Q: The target is methyltransferase like 23, possibly just one domain of it: MYVWPCAVVLAQYLWFHRRCLPGKAILEIGAGVSLPGIVAAKCGAEVILSDSSELPHCLEICRKSCQMNDLPQVRVVGLTWGHVSQDLLALPSQDIILASDVFFEPEDFEDILTTVYFLMQKNPKAQLWSTYQVRRLTLCL

The starting binder is a nanobody: DVQLVESGGGLVQPGGSLRLSCAASESIAGIKLLAWYRQGPGEQRELVAVITSGGGPLYADSVKGRFTISRDNAKNMVYLLMSNLRPEDTAVYYCNRYDSSPWGQGTQVTVSS

Modelled complex:
């Protein structure tokens, strides 16, 4: 059985829907790989990338990925799941939240969902676009 | 209008614990976000913890691991269990719906030797 990496799947979905992305405010959580957010920004969305504020090397990878893709304007913000921080409170309203493969460790699920729920209260029409890889049942080839 | 009345504050020594209570005048079951805030001397009011209708909490970095927010919809109560208190936790604590007014009188917590 073959399973596409979650980031590639979400990026392909964004590309398929690219005509609706210009002007949308989009936040990617757990960006690490950054591919979905980079694709969304290339399609004209106003993108913010985020990863844990406790992992500055992951945030630097996000910034370097943006530079390498000619997207120096894309903001990268430290947001730790389950924490309410000034950076979280200062975020503008988001139309779409991207969550590629963030549901990996069960102990993080409540923090992720609570953080997403909080963000979505700023915009009642906000959508969560998420992909999930079933690692225990999936044979990677 | 839901009125929220804070209680349970007091004077404690560093390392001590307190449980703050917030009594609501009406049902809280439908309230999506309830929160504790605090305001220290000469400071702006800051968010300390949030709890969702489903019971999921969010915490400020400064209190995570030491404070626990909870809600009891049947009793119309919100709680803040504070442990391992530090002098910098000294503040007036307020309970409210997230991003809402008006504010109650709050309850004073003082952490001092």
């Amino acid at each position: 059985m073959y399973v596409w990496p979650c980031a590639v799947v979400l990026a392909q979905y964004l590309w398929f829907h690219r005509r609706c992305l210009p002007g949308k405010a989009i936040l990617e959580i757990g960006a690490g790989v950054s591919l979905p957010g980079i694709v969304a920004a290339k399609c004209g969305a106003e993108v913010i990338l985020s990863d844990s504020s406790e992992l500055p090397h992951c945030l630097e990878i996000c910034r370097k990925s943006c530079q390498m893709n000619d997207l120096p304007q894309v903001r990268v913000v430290g947001l730790t799941w389950g924490h309410v921080s000034q950076d979280l409170l200062a975020l503008p309203s988001q139309d779409i939240i991207l969550a590629s493969d963030v549901f990996f460790e069960p102990e993080d699920f409540e923090d992720i969902l609570t953080t997403v729920y909080f963000l979505m209260q700023k915009n009642p029409k906000a959508q969560l676009w998420s992909t999930y890889q079933v690692r225990r049942l999936t044979l990677c080839l | 209008d839901v009125q929220l009345v804070e209680s349970g504050g007091g004077l404690v020594q560093p390392g001590g614990s307190l449980r703050l209570s917030c009594a609501a005048s009406e049902s809280i079951a439908g309230i999506k976000l309830l929160a504790w805030y605090r305001q220290g001397p000469g400071e702006q009011r800051e968010l300390v913890a949030v709890i969702t209708s489903g019971g999921g909490p969010l915490y400020a970095d400064s209190v995570k691991g030491r404070f626990t927010i909870s809600r009891d919809n049947a009793k119309n109560m919100v709680y803040l269990l504070m442990s391992n208190l530090r002098p910098e936790d000294t503040a007036v604590y307020y309970c409210n719906r997230y991003d809402s007014s008006p504010w109650g009188q709050g309850t004073q917590v003082t952490v001092s030797s």

How does it sit on the target?

A: Every structure and binding outcome here is computed, not measured. Numbering runs sequentially along each chain, without an antibody scheme.

The binder's Lys32 and Leu33 (CDR1), Thr52 and Leu58 (CDR2) and Tyr98 (CDR3) gather around a target helix bearing Thr114, Tyr117 and Phe118. Binder Tyr59 pairs its backbone with the target loop from Gly82 to Val84. From the framework, Leu47 rests on target Val84 and Leu89, Asp61 hydrogen-bonds to His83, and Lys64 forms a salt bridge with Asp111.

Q: In CDR2, Pro57 grazes the target, Leu58 lies against target Gly82, Thr114, Thr115 and Phe118, and Tyr59 bonds to the loop. Would P57L, L58G and Y59L together leave binding unaffected?

A: No, predicted binding drops sharply, and no reliable pose emerges. Glycine removes the side chain spanning loop and helix, a plausible cause, though the substitutions aren't separated.

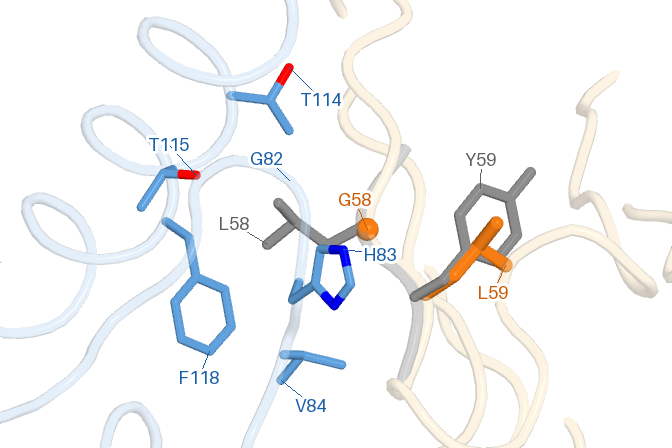
L58G and Y59L overlaid on the earlier pose, with old side chains gray, new ones orange and target residues blue, including Gly82, Val84 and Phe118. Each close-up shows one of several predicted models, with close polar atoms joined by dashes; the text goes by what most predictions agree on, which may be fewer bonds.

Q: L58H with Y59F replaces that same leucine and tyrosine. Is this mutant a gain or a loss, in your view?

A: Seemingly a large loss, with no convincing placement predicted. The more polar histidine may suit target Phe118 poorly, but Y59F could contribute.

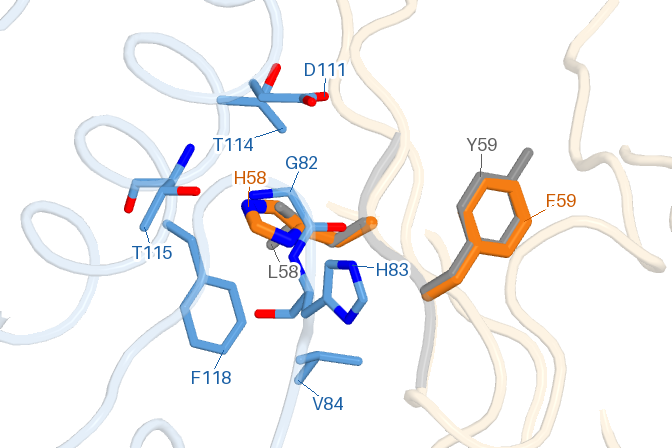
L58H and Y59F overlaid on the earlier pose, near target Gly82, Val84, Thr114 and Phe118.

Q: Tyr59 makes backbone hydrogen bonds with target Gly82 and Val84. Does Y59R alone raise binding?

A: It does, by prediction, and this mutant becomes the current lead. Arg59 keeps the same backbone bonds, so the contacts at this stage don't explain the gain.

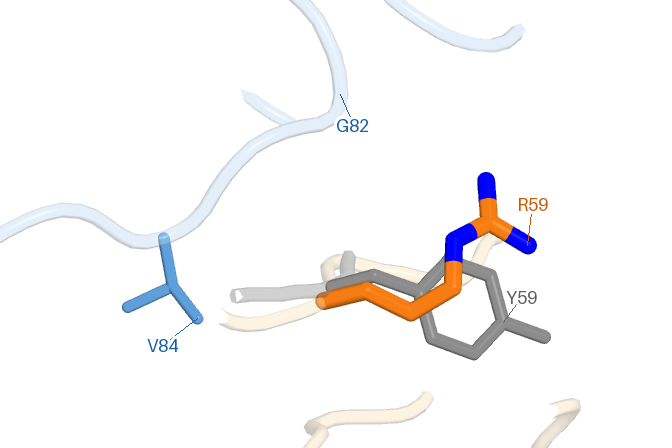
Y59R with target Gly82 and Val84.

Q: Binder Gly56 skims target Glu110 and Thr114, Arg59 holds the loop, and Tyr98 leans on target Phe118. G56D, R59K and Y98K: gain, loss, or wash?

A: A heavy predicted loss, leaving no trustworthy pose. Aspartate might repel target Glu110, and lysine is a poor replacement for an aromatic ring against Phe118, but neither effect is isolated.

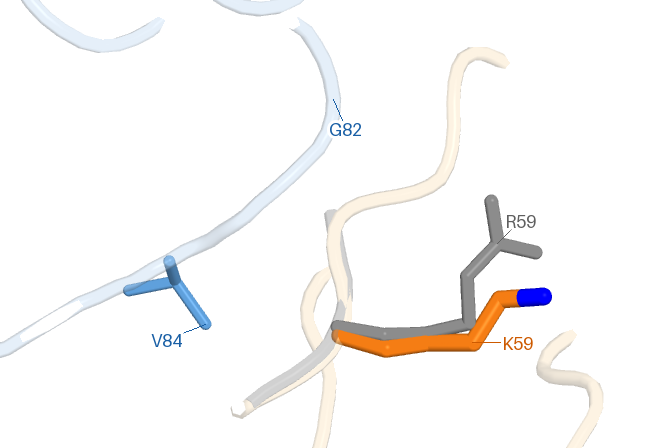
R59K overlaid on the earlier pose, with target Gly82 and Val84.

Q: Gly55 in CDR2 has no steady contact, while Arg59 pairs with the loop. Is it true that G55D with R59M would leave binding unaffected?

A: No, computed binding falls steeply, and the placement is uncertain. Both substitutions make CDR2 more negative, which may be unwelcome near target Glu110 and Asp111.

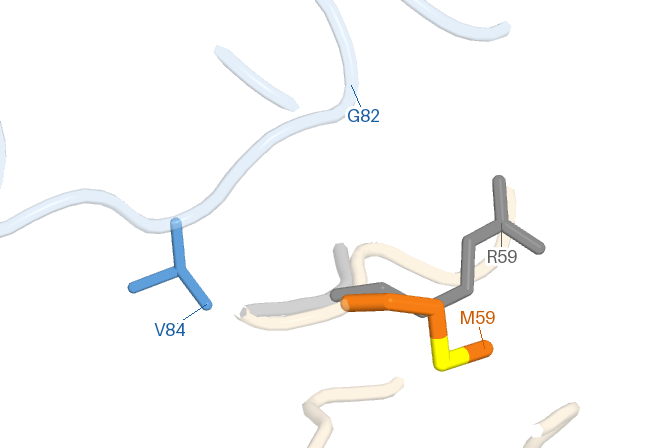
R59M overlaid on the earlier pose, with target Gly82 and Val84.

Q: Binder Thr52 sits against target Tyr117. Would you call T52A a gain or a loss?

A: Seemingly a large loss, as the prediction no longer settles on a pose. In this lead, alanine probably leaves too little surface against the tyrosine ring.

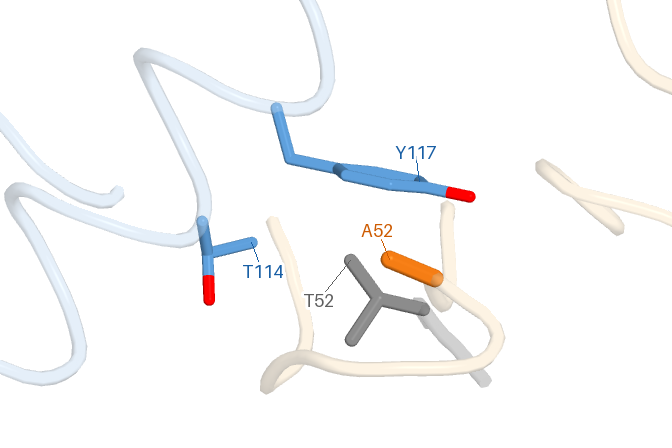
T52A with target Thr114 and Tyr117.

Q: Binder Leu33 meets target Tyr117, Phe118 and Gln121. Pro57 brushes Gly82, Glu110 and Thr114, and Leu58 now touches Gly82, Val84, Thr114 and Phe118. Say whether L33I, P57M and L58R raise binding.

A: They don't; they lower predicted binding greatly, with no dependable pose. Burying arginine's charge between target Val84 and Phe118 is a likely cost, although the other substitutions may matter.

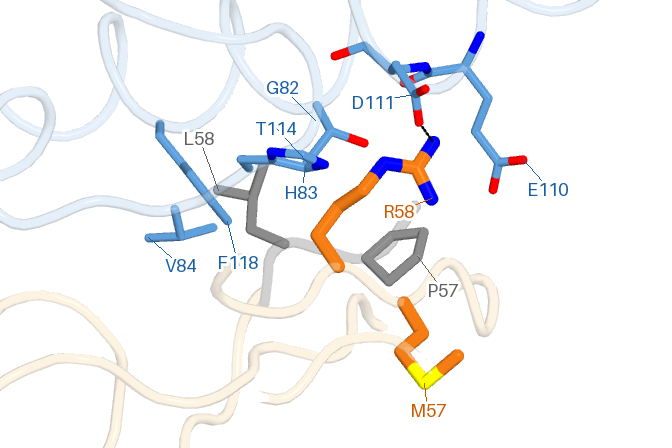
L58R and P57M with target residues including Val84, Glu110, Thr114 and Phe118.

Q: Leu33 and Pro57 still have those contacts, and Ser101 in CDR3 has no lasting one. Quick check on L33F, P57T and S101G: gain, loss, or wash?

A: A predicted gain, so all three join Y59R in the current lead. Phe33 meets target Tyr117, Phe118 and Gln121, Thr57 only grazes the surface, and Gly101 makes no steady contact. Binder Arg59 now also presses on target Gly82, while Lys32 loses its packing and Ser53 its hydrogen bond with target Tyr117. An aromatic ring beside two others may explain the gain, but Phe33 can't take sole credit.

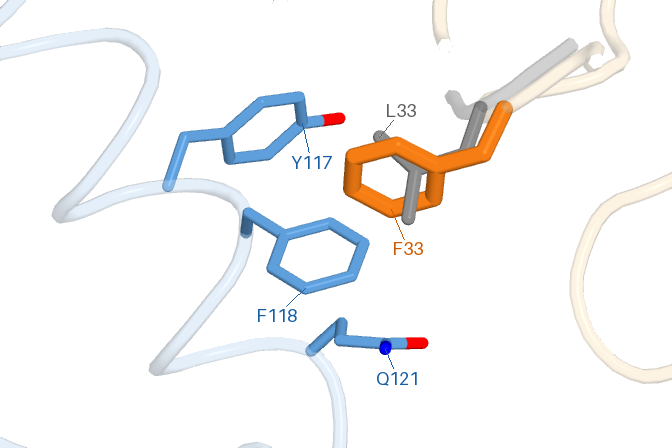
L33F with target Tyr117, Phe118 and Gln121.

Q: Binder Thr52 still lies on target Tyr117, and Gly55 now just reaches Glu110. Would T52A with G55V leave binding unaffected?

A: No, modelled binding rises, and both enter the current lead. Ala52 keeps contact with target Tyr117, while Val55 settles against Leu113, Thr114 and Tyr117. Since T52A alone fares badly, valine's added nonpolar surface plausibly compensates, though the lead has also changed between the two comparisons.

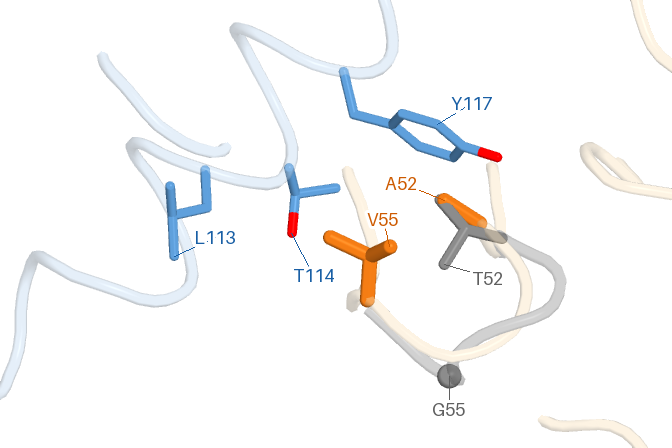
G55V and T52A with target Leu113, Thr114 and Tyr117, the old binder overlaid on the new pose.

Q: Besides its backbone pairing, Arg59 now has packing and a further hydrogen bond with target Gly82, plus a salt bridge to Asp111. Is R59N a gain or a loss, as you see it?

A: Seemingly a severe loss, with no credible pose computed. Asparagine is short and neutral, so it presumably gives up the salt bridge and arginine's reach.

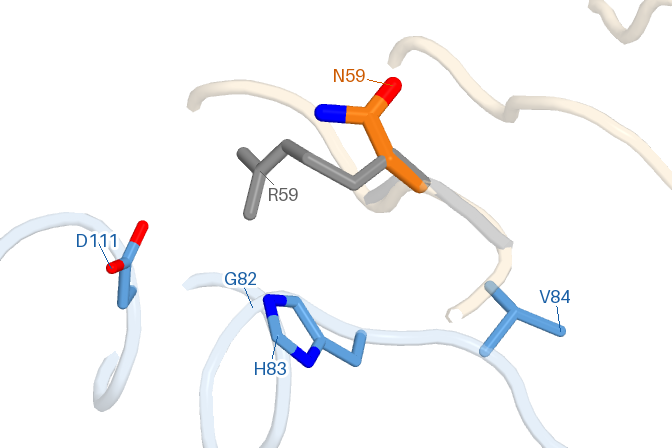
R59N with target Gly82, His83, Val84 and Asp111.

Q: Binder Leu58 spans loop and helix, Arg59 engages target Gly82, Val84 and Asp111, and Tyr98 touches Leu89, Phe118 and Gln121. Do L58I, R59V and Y98H raise binding?

A: They don't; expected binding is far lower, and the pose is unresolved. Valine cannot form the salt bridge, isoleucine branches differently from leucine, and histidine offers a smaller ring. Any of these might contribute.

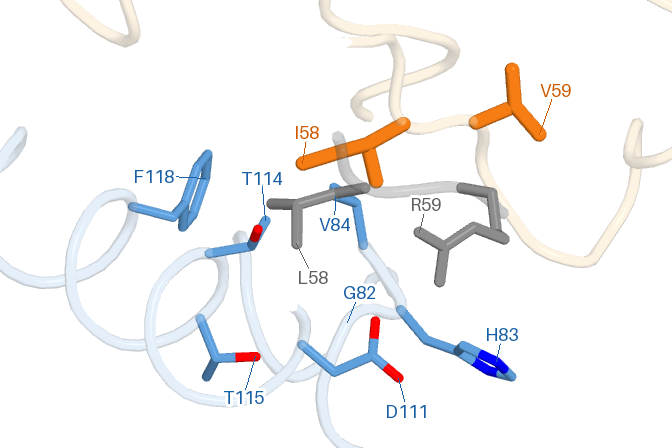
L58I and R59V with target residues including Gly82, Val84, Asp111 and Phe118.

Q: Leu58 nestles among target Gly82, Val84, Thr114 and Phe118. L58A by itself: gain, loss, or wash?

A: A large predicted loss, without a reliable pose. This isolates position 58 and suggests that leucine's bulk is needed to fill the space between loop and helix.

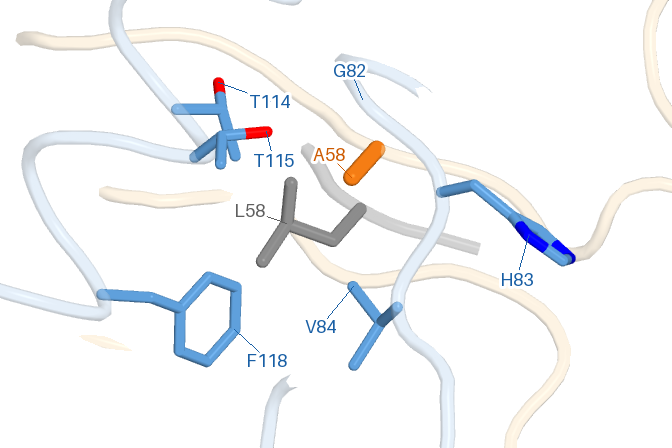
L58A with target residues including Gly82, Val84, Thr114 and Phe118.

Q: Lys32 in CDR1 now only brushes target Tyr117. Is it true that K32W would leave binding unaffected?

A: No, predicted binding drops. Trp32 does lie against Tyr117, so the contacts don't account for the loss. Added contact is no guarantee of improvement.

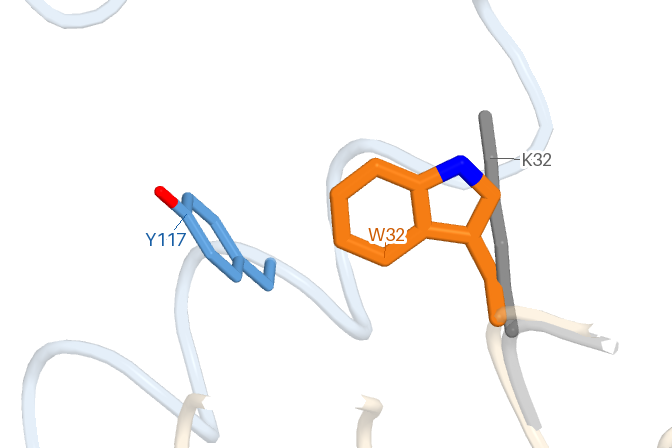
K32W with target Tyr117.

Q: Binder Ala52 touches target Tyr117, and Arg59 links the loop with target Asp111. Would you judge A52Y with R59Q a gain or a loss?

A: Seemingly a major loss; the prediction finds no firm placement. Tyrosine may crowd the helix, and neutral glutamine cannot keep the salt bridge, but their shares are unknown.

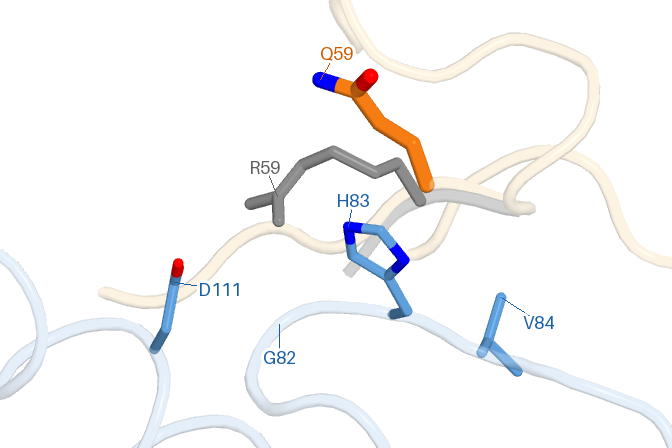
R59Q overlaid on the earlier pose, with target Gly82, His83, Val84 and Asp111.

Q: Binder Thr57 skims target Gly82, Asp111 and Thr114, while Tyr98 covers Leu89, Phe118 and Gln121. Say whether T57W with Y98T raises binding.

A: It doesn't; it lowers computed binding. Trp57 makes only glancing contact despite its size. Thr98 hydrogen-bonds to target Gln121 but no longer covers Leu89 or Phe118. That lost hydrophobic packing is the likelier cause, though it isn't isolated.

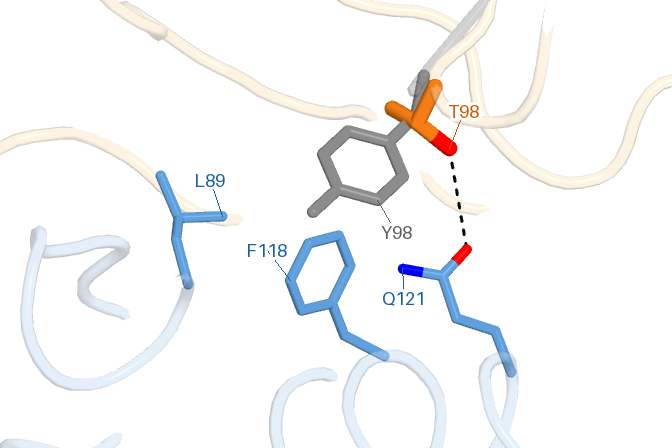
Y98T with target Leu89, Phe118 and Gln121.

Q: Which design comes out best overall?

A: The one carrying L33F, T52A, G55V, P57T, Y59R and S101G. It is predicted to bind far better than the start, with a confidently modelled interface.

Its sequence is: DVQLVESGGGLVQPGGSLRLSCAASESIAGIKFLAWYRQGPGEQRELVAVIASGVGTLRADSVKGRFTISRDNAKNMVYLLMSNLRPEDTAVYYCNRYDSGPWGQGTQVTVSS

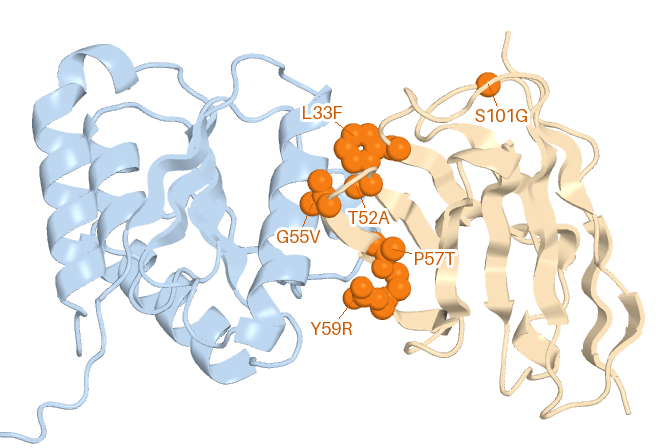
The final complex, with the target pale blue, the binder pale orange and side chains that differ from the start as orange spheres.

Q: What does this target want from a binder?

A: The predictions favor nonpolar cover for the target helix around Tyr117 and Phe118, supplied by the binder's aromatic Phe33 and Tyr98 and by Val55 alongside a small Ala52. Those preferences come from combined substitutions, so they are less certain than the ones at binder positions 58 and 59. There, the predictions favor leucine filling the gap between helix and loop, then arginine pairing its backbone with target Gly82 and Val84 while reaching Asp111. Framework Leu47 and Asp61, never varied, complete the interface at target Val84, Leu89 and His83.

They argue against shrinking Leu58 or making it polar, replacing Arg59, putting tryptophan at binder position 32, and trimming Thr52 with nothing added nearby. More tentatively, they disfavor acidic residues at binder positions 55 and 56, and giving up the ring of Tyr98.